# Substitutions in a minibinder against an SgcJ/EcaC family oxidoreductase

The target is a bacterial SgcJ/EcaC family oxidoreductase, or possibly one domain of it.

Target sequence: MKLRRNFAAAIFVILHGTSIGVAAQEFAAEMEAENSRWLAVYNSRDAQAFGPMYTPDAVLVPQGGEPIKGRTAIVQFWFKMLKNEFLKPTLEIVDLHQEGRLAYQTCRWTVLKPREGSSVKHLSGNTLRIFERQRDGRWLIKVQMSNTD

Starting binder sequence: SKARKIIAKLWKLYFRFKASKGKDIKGQKKALKYMEKEAKEAEKSTSREAQLILAVIIRVLQFLALNSKDEKVRKEAGKLKDRLLRHMAKLA

Modelled complex:
Amino acid sequence: MKLRRNFAAAIFVILHGTSIGVAAQEFAAEMEAENSRWLAVYNSRDAQAFGPMYTPDAVLVPQGGEPIKGRTAIVQFWFKMLKNEFLKPTLEIVDLHQEGRLAYQTCRWTVLKPREGSSVKHLSGNTLRIFERQRDGRWLIKVQMSNTD
Amino acid sequence: SKARKIIAKLWKLYFRFKASKGKDIKGQKKALKYMEKEAKEAEKSTSREAQLILAVIIRVLQFLALNSKDEKVRKEAGKLKDRLLRHMAKLA
Repeated sequence: MKLRRNFAAAIFVILHGTSIGVAAQEFAAEMEAENSRWLAVYNSRDAQAFGPMYTPDAVLVPQGGEPIKGRTAIVQFWFKMLKNEFLKPTLEIVDLHQEGRLAYQTCRWTVLKPREGSSVKHLSGNTLRIFERQRDGRWLIKVQMSNTD
Repeated sequence: SKARKIIAKLWKLYFRFKASKGKDIKGQKKALKYMEKEAKEAEKSTSREAQLILAVIIRVLQFLALNSKDEKVRKEAGKLKDRLLRHMAKLA
């Protein structure tokens, strides 16, 4: 790769298209809405609210751990994760695609971890989410895998 | 539709600000006023369209909060983004 990966260029091409651009604009907005809802739930610190964002049979693959299967186990995972003092999470879509009733997005995530003396440590990494479109048109997370930089 | 026109305008703003690499401060200040107005209207609704509008606004605000060359724009964008995320948390 001769240049830095430019996720904005991929979205830029889609959104600057003419007649096809409307559908791509709406799909990108739907993925941003799912990310915003996920971040809102994270910031609420209410792990139970994560459940409805995942399919009943979803799988979450944490860095360094075994796959976690099903809503109940995933909610329990987030309950434990929310005990960590990671603040102001962000998600930035690097790449996204839709194929029928499945979609995926690769995101960069960031969080702030407080340190002594009012300083903060910036943490970052990647997450891949595969979404499944439900009969009512909602996108739910079917697979999530993340790593830390 | 009206929501589609708003979403299209928000995406145009996003890419305009990315292309100017956070340097178009006058345009950013106008966009903040516009986005605040549209956010206030969208916050009155729980519709899918309102949620899409808010999500794209949040995306533009995230870019400005991180990349604007003007400290006041960065702070304003961050505050509005945090408010809108709190609003999104209330949607059941």

All structures and binding effects here are computed rather than measured, so they may be mistaken.

## R59I

What happens when Arg59, in the binder's third helix, becomes isoleucine?

Result: Predicted affinity falls sharply. Arg59 forms a salt bridge with target Glu32, which isoleucine cannot do. The variant adopts a different pose, with Ile59 against target Ile130, Lys142 and Val143, suggesting that the charge pair helps hold the binder at its original site. The starting design remains the parent.

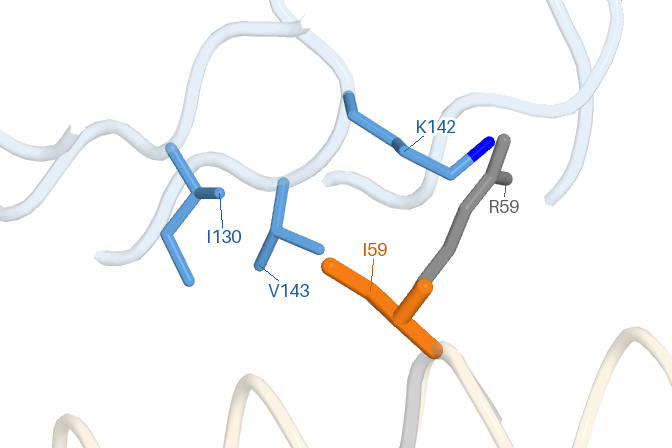
R59I with the old binder laid onto the new pose, showing the old side chain in gray, the new one in orange, and target Ile130, Lys142 and Val143 in blue. In every panel, a dashed line is a polar contact in that particular model; only those that persist from model to model count as bonds in the text.

## Y14I/Q62W

How does the binder fare with isoleucine for Tyr14 in helix 1 and tryptophan for Gln62 in helix 3?

Result: Predicted binding is reduced, and the pair is dropped. Neither residue at position 14 makes a lasting target contact. Gln62 rests against target Thr90 and hydrogen-bonds to the backbone of target Leu91; tryptophan keeps Thr90 and reaches target Leu39 but loses that bond. Binder Asp82 also loses its salt bridge to target Lys88, and binder Arg48 approaches the like-charged target Arg133. These polar changes may explain the loss, though neither substitution is tested alone.

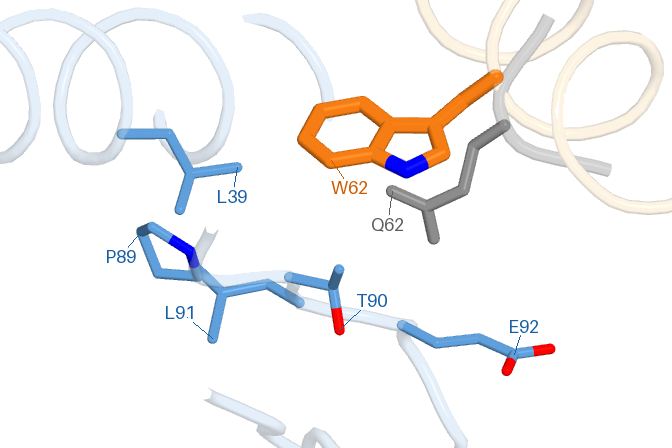
Q62W with target Leu39, Pro89, Thr90, Leu91 and Glu92.

## L66Q

What follows from replacing the binder's hydrophobic Leu66, in helix 3, with polar glutamine?

Result: Predicted binding is improved, and L66Q enters the parent. Leucine has no consistent target partner, and glutamine only grazes target Thr90. So light a contact explains little, although a polar side chain may suit this edge of the interface better.

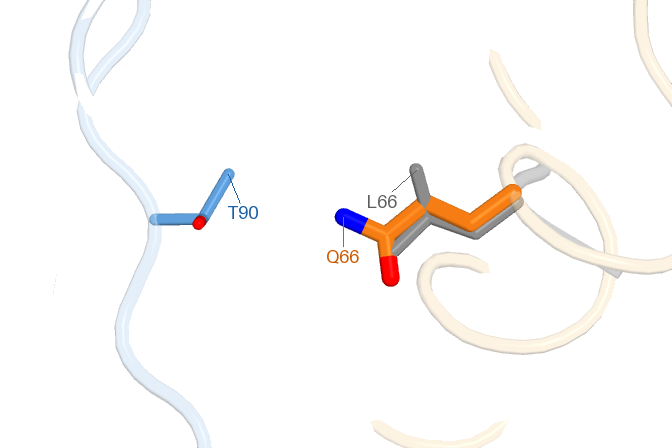
L66Q with target Thr90.

## F15Y

Does adding a hydroxyl to Phe15, in the binder's first helix, make a difference?

Result: Predicted binding is essentially unchanged, and the parent keeps phenylalanine. Its ring lies against target Ile11 and Ile14, whereas tyrosine holds no steady contact. That hydrophobic contact therefore seems to contribute little.

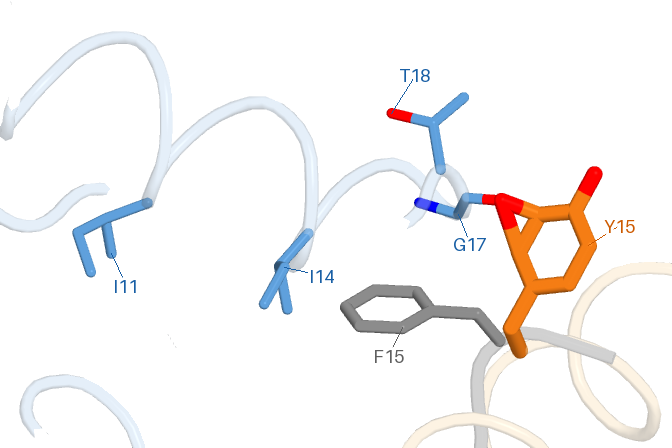
F15Y with target Ile11, Ile14, Gly17 and Thr18.

## F15R

What if the same binder residue becomes a positively charged arginine?

Result: The substitution is predicted to be harmless, but brings no gain and is not kept. Arg15 meets target Gly17 instead of the two isoleucines. With phenylalanine, tyrosine and arginine faring alike, this position appears permissive.

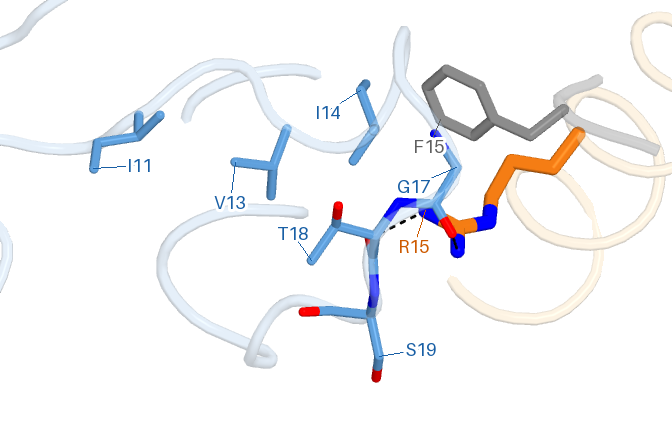
F15R with target Ile11, Val13, Ile14, Gly17, Thr18 and Ser19.

## A55L/Q62S

In binder helix 3, what is the effect of enlarging Ala55 to leucine while shortening Gln62 to serine?

Result: There is a large predicted loss, so the parent stands. Ala55 sits against target Glu32 and Ala33, and Gln62 reaches the backbone of target Leu91, but the variant cannot be placed reliably on the target. Leucine may crowd the target helix, serine may be too short for the hydrogen bond, or both may matter.

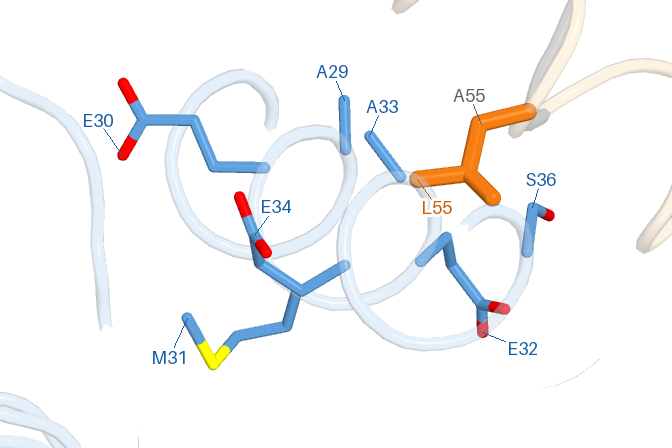
A55L laid onto the parent's pose, with target Ala29 through Glu34 and Ser36.

## K81E

How does the binder respond when Lys81, in helix 4, becomes the oppositely charged glutamate?

Result: Predicted affinity falls, and the variant is set aside. Lysine brushes target Thr90, while glutamate has no stable contact. Binder Gln66 gains a hydrogen bond to Thr90, but binder Arg59 loses its salt bridge to target Glu32, and binder Gln62 loses its hold on target Thr90 and Leu91. A new negative charge near an acidic target surface may shift the binder enough to disturb these interactions.

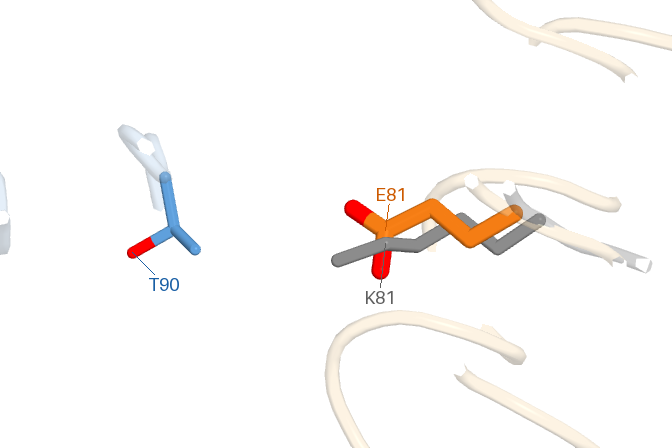
K81E with target Thr90.

## I7D

What does aspartate do in place of Ile7 in binder helix 1?

Result: It is predicted to be very harmful, and Ile7 stays. Isoleucine has no persistent target contact, so lost contacts do not explain why the variant lacks a dependable pose. Aspartate is a poor helix former and may disrupt the binder's own hydrophobic packing.

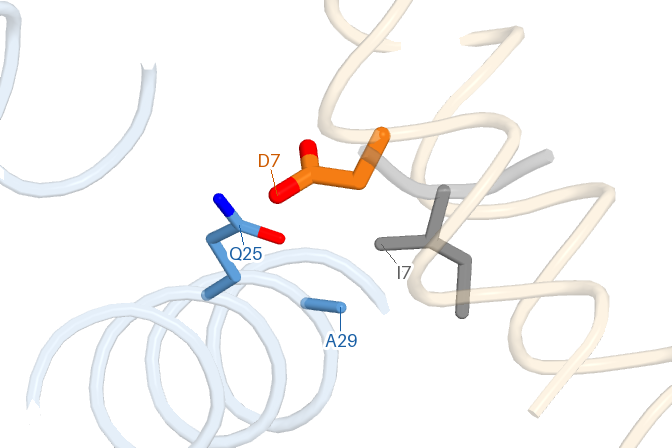
I7D laid onto the parent's pose, with target Gln25 and Ala29.

## R4L

What comes of exchanging Arg4, near the start of binder helix 1, for leucine?

Result: Predicted binding is greatly reduced, and the parent is retained. Arg4 lies against target Val22 and forms a salt bridge with target Glu26; the variant has no well-defined placement. Leucine could in principle cover the valine but cannot pair with glutamate, which points to the charge as important.

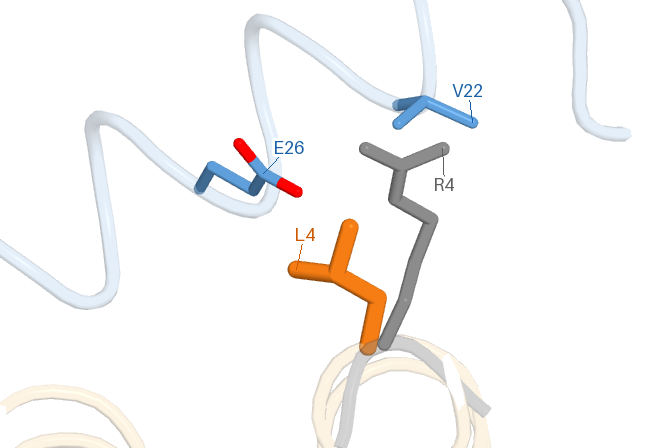
R4L laid onto the parent's pose, with target Val22 and Glu26.

## K81Y/A92L

What happens with tyrosine for Lys81 in binder helix 4 and leucine for Ala92 at the binder's C-terminus?

Result: Predicted affinity rises, and both substitutions are carried forward. Position 81 trades a faint contact with target Thr90 for faint ones with target Leu39 and Pro89. Where Ala92 only skims target Val41, Leu92 settles against it. Both new side chains meet nonpolar surface, a plausible source of the gain, but their contributions cannot be separated.

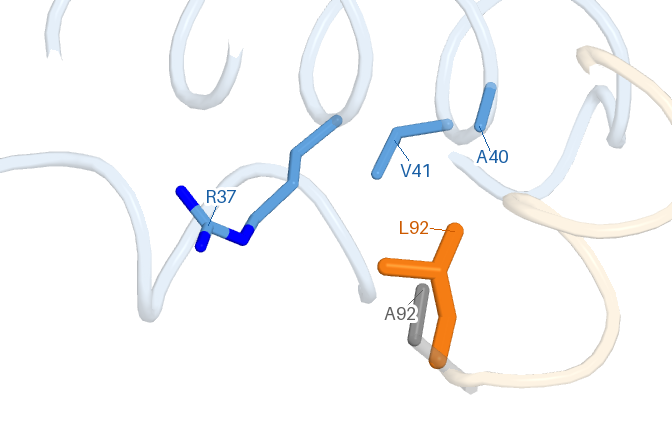
A92L with target Arg37, Ala40 and Val41.

## R59M/L92I

How does the binder fare with methionine for Arg59 in helix 3 and isoleucine for the terminal Leu92?

Result: The pair causes a large predicted loss and is discarded. In the parent, Arg59 forms a salt bridge with target Glu32, lies along target Glu92 and hydrogen-bonds to the backbone of target Leu91, while Leu92 covers target Val41. No trustworthy pose emerges for the variant. Methionine lacks arginine's charge and side-chain hydrogen-bond donors, so, given R59I, it is the likelier cause, though L92I may contribute.

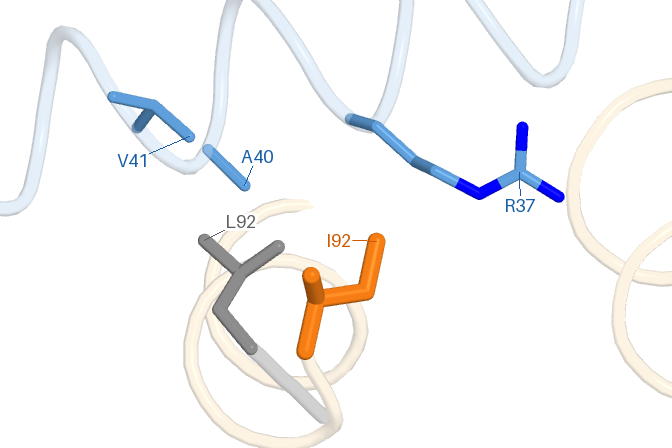
L92I laid onto the parent's pose, with target Arg37, Ala40 and Val41.

## M88E

What is the effect of glutamate in place of Met88 in binder helix 4?

Result: Predicted affinity stays about level, and the parent is unaltered. Both side chains make only glancing contact with target Ser36, Arg37 and Ala40. Glutamate forms no salt bridge with Arg37, and binder Gln51 loses its hydrogen bond to that arginine. Placing opposite charges near each other does not guarantee that they pair.

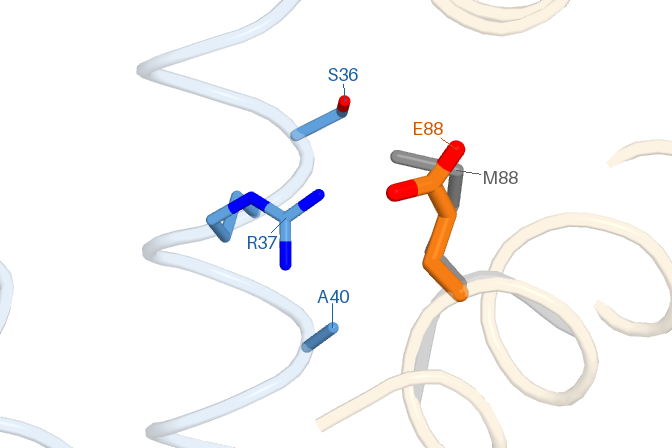
M88E with target Ser36, Arg37 and Ala40.

## W11F/L92A

What if two binder side chains shrink, Trp11 in helix 1 to phenylalanine and the terminal Leu92 to alanine?

Result: Predicted binding is about the same, and neither substitution is adopted. Trp11 lies across target Gln25, Ala28 and Glu32 and hydrogen-bonds to the Gln25 backbone. Phenylalanine loses that bond and rests on target Ala28 and Ala29, while Ala92 scarcely reaches target Val41. Binder Ile7 gains contact with Ala29, and binder Arg48 nears the like-charged target Arg133. The repacking may offset the losses, and neither tryptophan nor the terminal leucine appears indispensable.

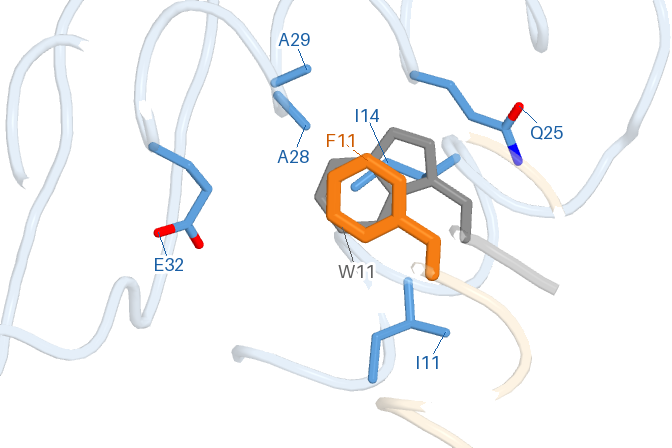
W11F with target Ile11, Ile14, Gln25, Ala28, Ala29 and Glu32.

## M88V

How does a short, branched valine compare with Met88 in binder helix 4?

Result: Valine is predicted to be helpful and joins the parent. Methionine only brushes target Ser36, Arg37 and Ala40, whereas valine sits firmly against Arg37 and Ala40. A compact side chain may fit this stretch of target helix better than the longer, more flexible methionine or glutamate.

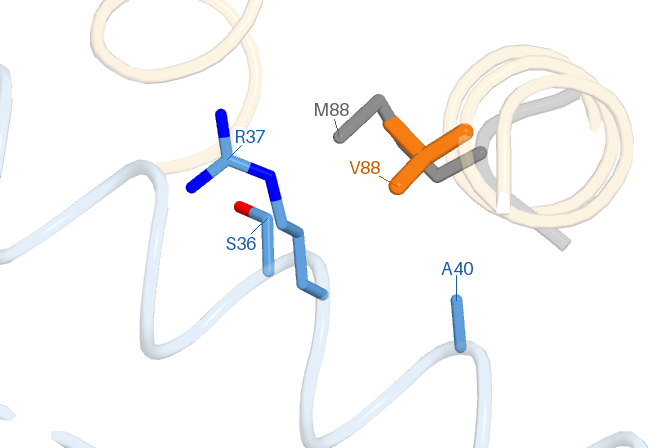
M88V with target Ser36, Arg37 and Ala40.

## W11R

What follows when arginine replaces Trp11 in binder helix 1?

Result: Predicted affinity drops steeply, so tryptophan stays. Its ring covers target Gln25, Ala28 and Glu32, while the arginine variant finds no convincing pose despite the acidic residues nearby. Since phenylalanine is tolerated in W11F/L92A, this site seems to need a broad hydrophobic face more than another positive charge.

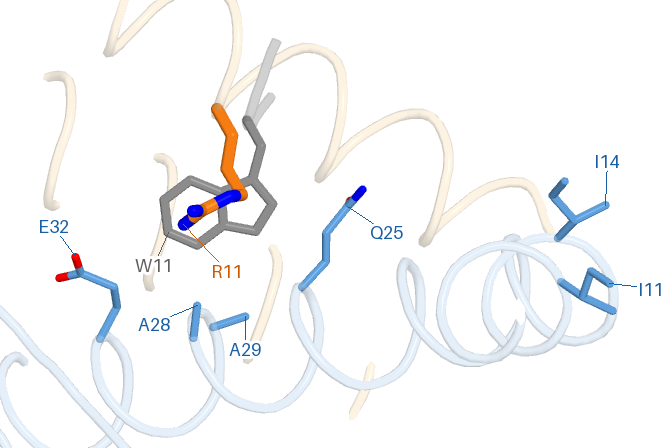
W11R laid onto the parent's pose, with target Ile11, Ile14, Gln25, Ala28, Ala29 and Glu32.

## Q66K

Does it matter if Gln66, in binder helix 3, becomes lysine?

Result: There is no clear predicted gain or loss, and glutamine remains. Its light contacts with target Thr90 and Thr110 give way to a light one with target Glu92, without a salt bridge. Binder Gln62 and Leu85 lose their packing against target Thr90 and Leu39, respectively. Either polar side chain appears acceptable at this peripheral position.

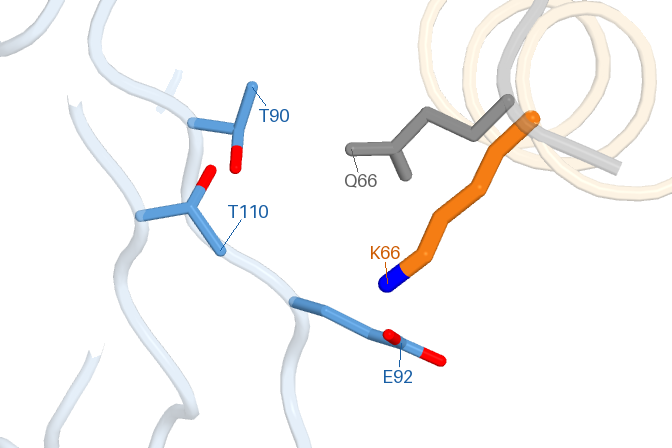
Q66K with target Thr90, Glu92 and Thr110.

## The final design: L66Q/K81Y/M88V/A92L

The best design carries these four substitutions. Its predicted binding is greatly improved over the start, and its interface is modelled with confidence.

Final binder sequence: SKARKIIAKLWKLYFRFKASKGKDIKGQKKALKYMEKEAKEAEKSTSREAQLILAVIIRVLQFLAQNSKDEKVRKEAGKLYDRLLRHVAKLL

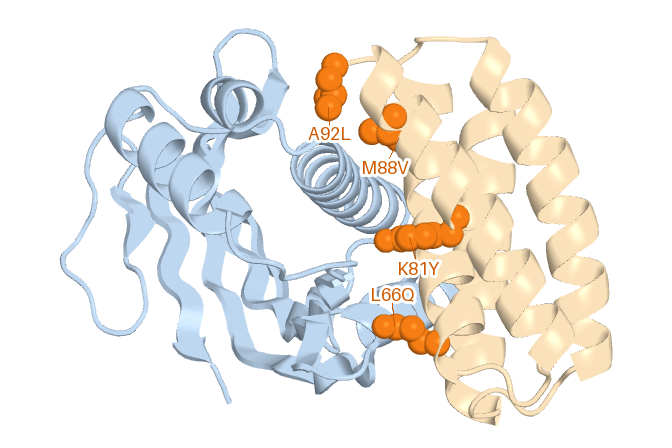
The whole final complex, with the target in pale blue, the binder in pale orange and the side chains that differ from the start as orange spheres.

## What this target wants from a binder

The predictions favor positive side chains that pair with the target's glutamates. Binder Arg4 pairs with target Glu26, and binder Arg59 with target Glu32; every variant that removes either suffers a large predicted loss. Binder Arg48 also bridges to target Glu26 and Glu30, and binder Lys18 to target Glu92, though neither is varied. Glutamine appears suited to binder position 62, where it joins Arg59 in hydrogen-bonding to the backbone of target Leu91.

Along the target's helical surface, the predictions favor close nonpolar packing. On the binder, that means an aromatic ring at 11, probably a small residue at 55, and compact valine at 88. Tyr81 and Leu92 bring a predicted gain as a pair. Position 66 does better with a polar side chain than with leucine, while position 15 tolerates varied chemistry.

The binder changes to avoid, by these predictions, are hydrophobic replacements for Arg4 or Arg59, arginine at 11, aspartate at 7 and glutamate at 81. Enlarging Ala55 or replacing Gln62 also looks risky, although that evidence comes only from paired substitutions.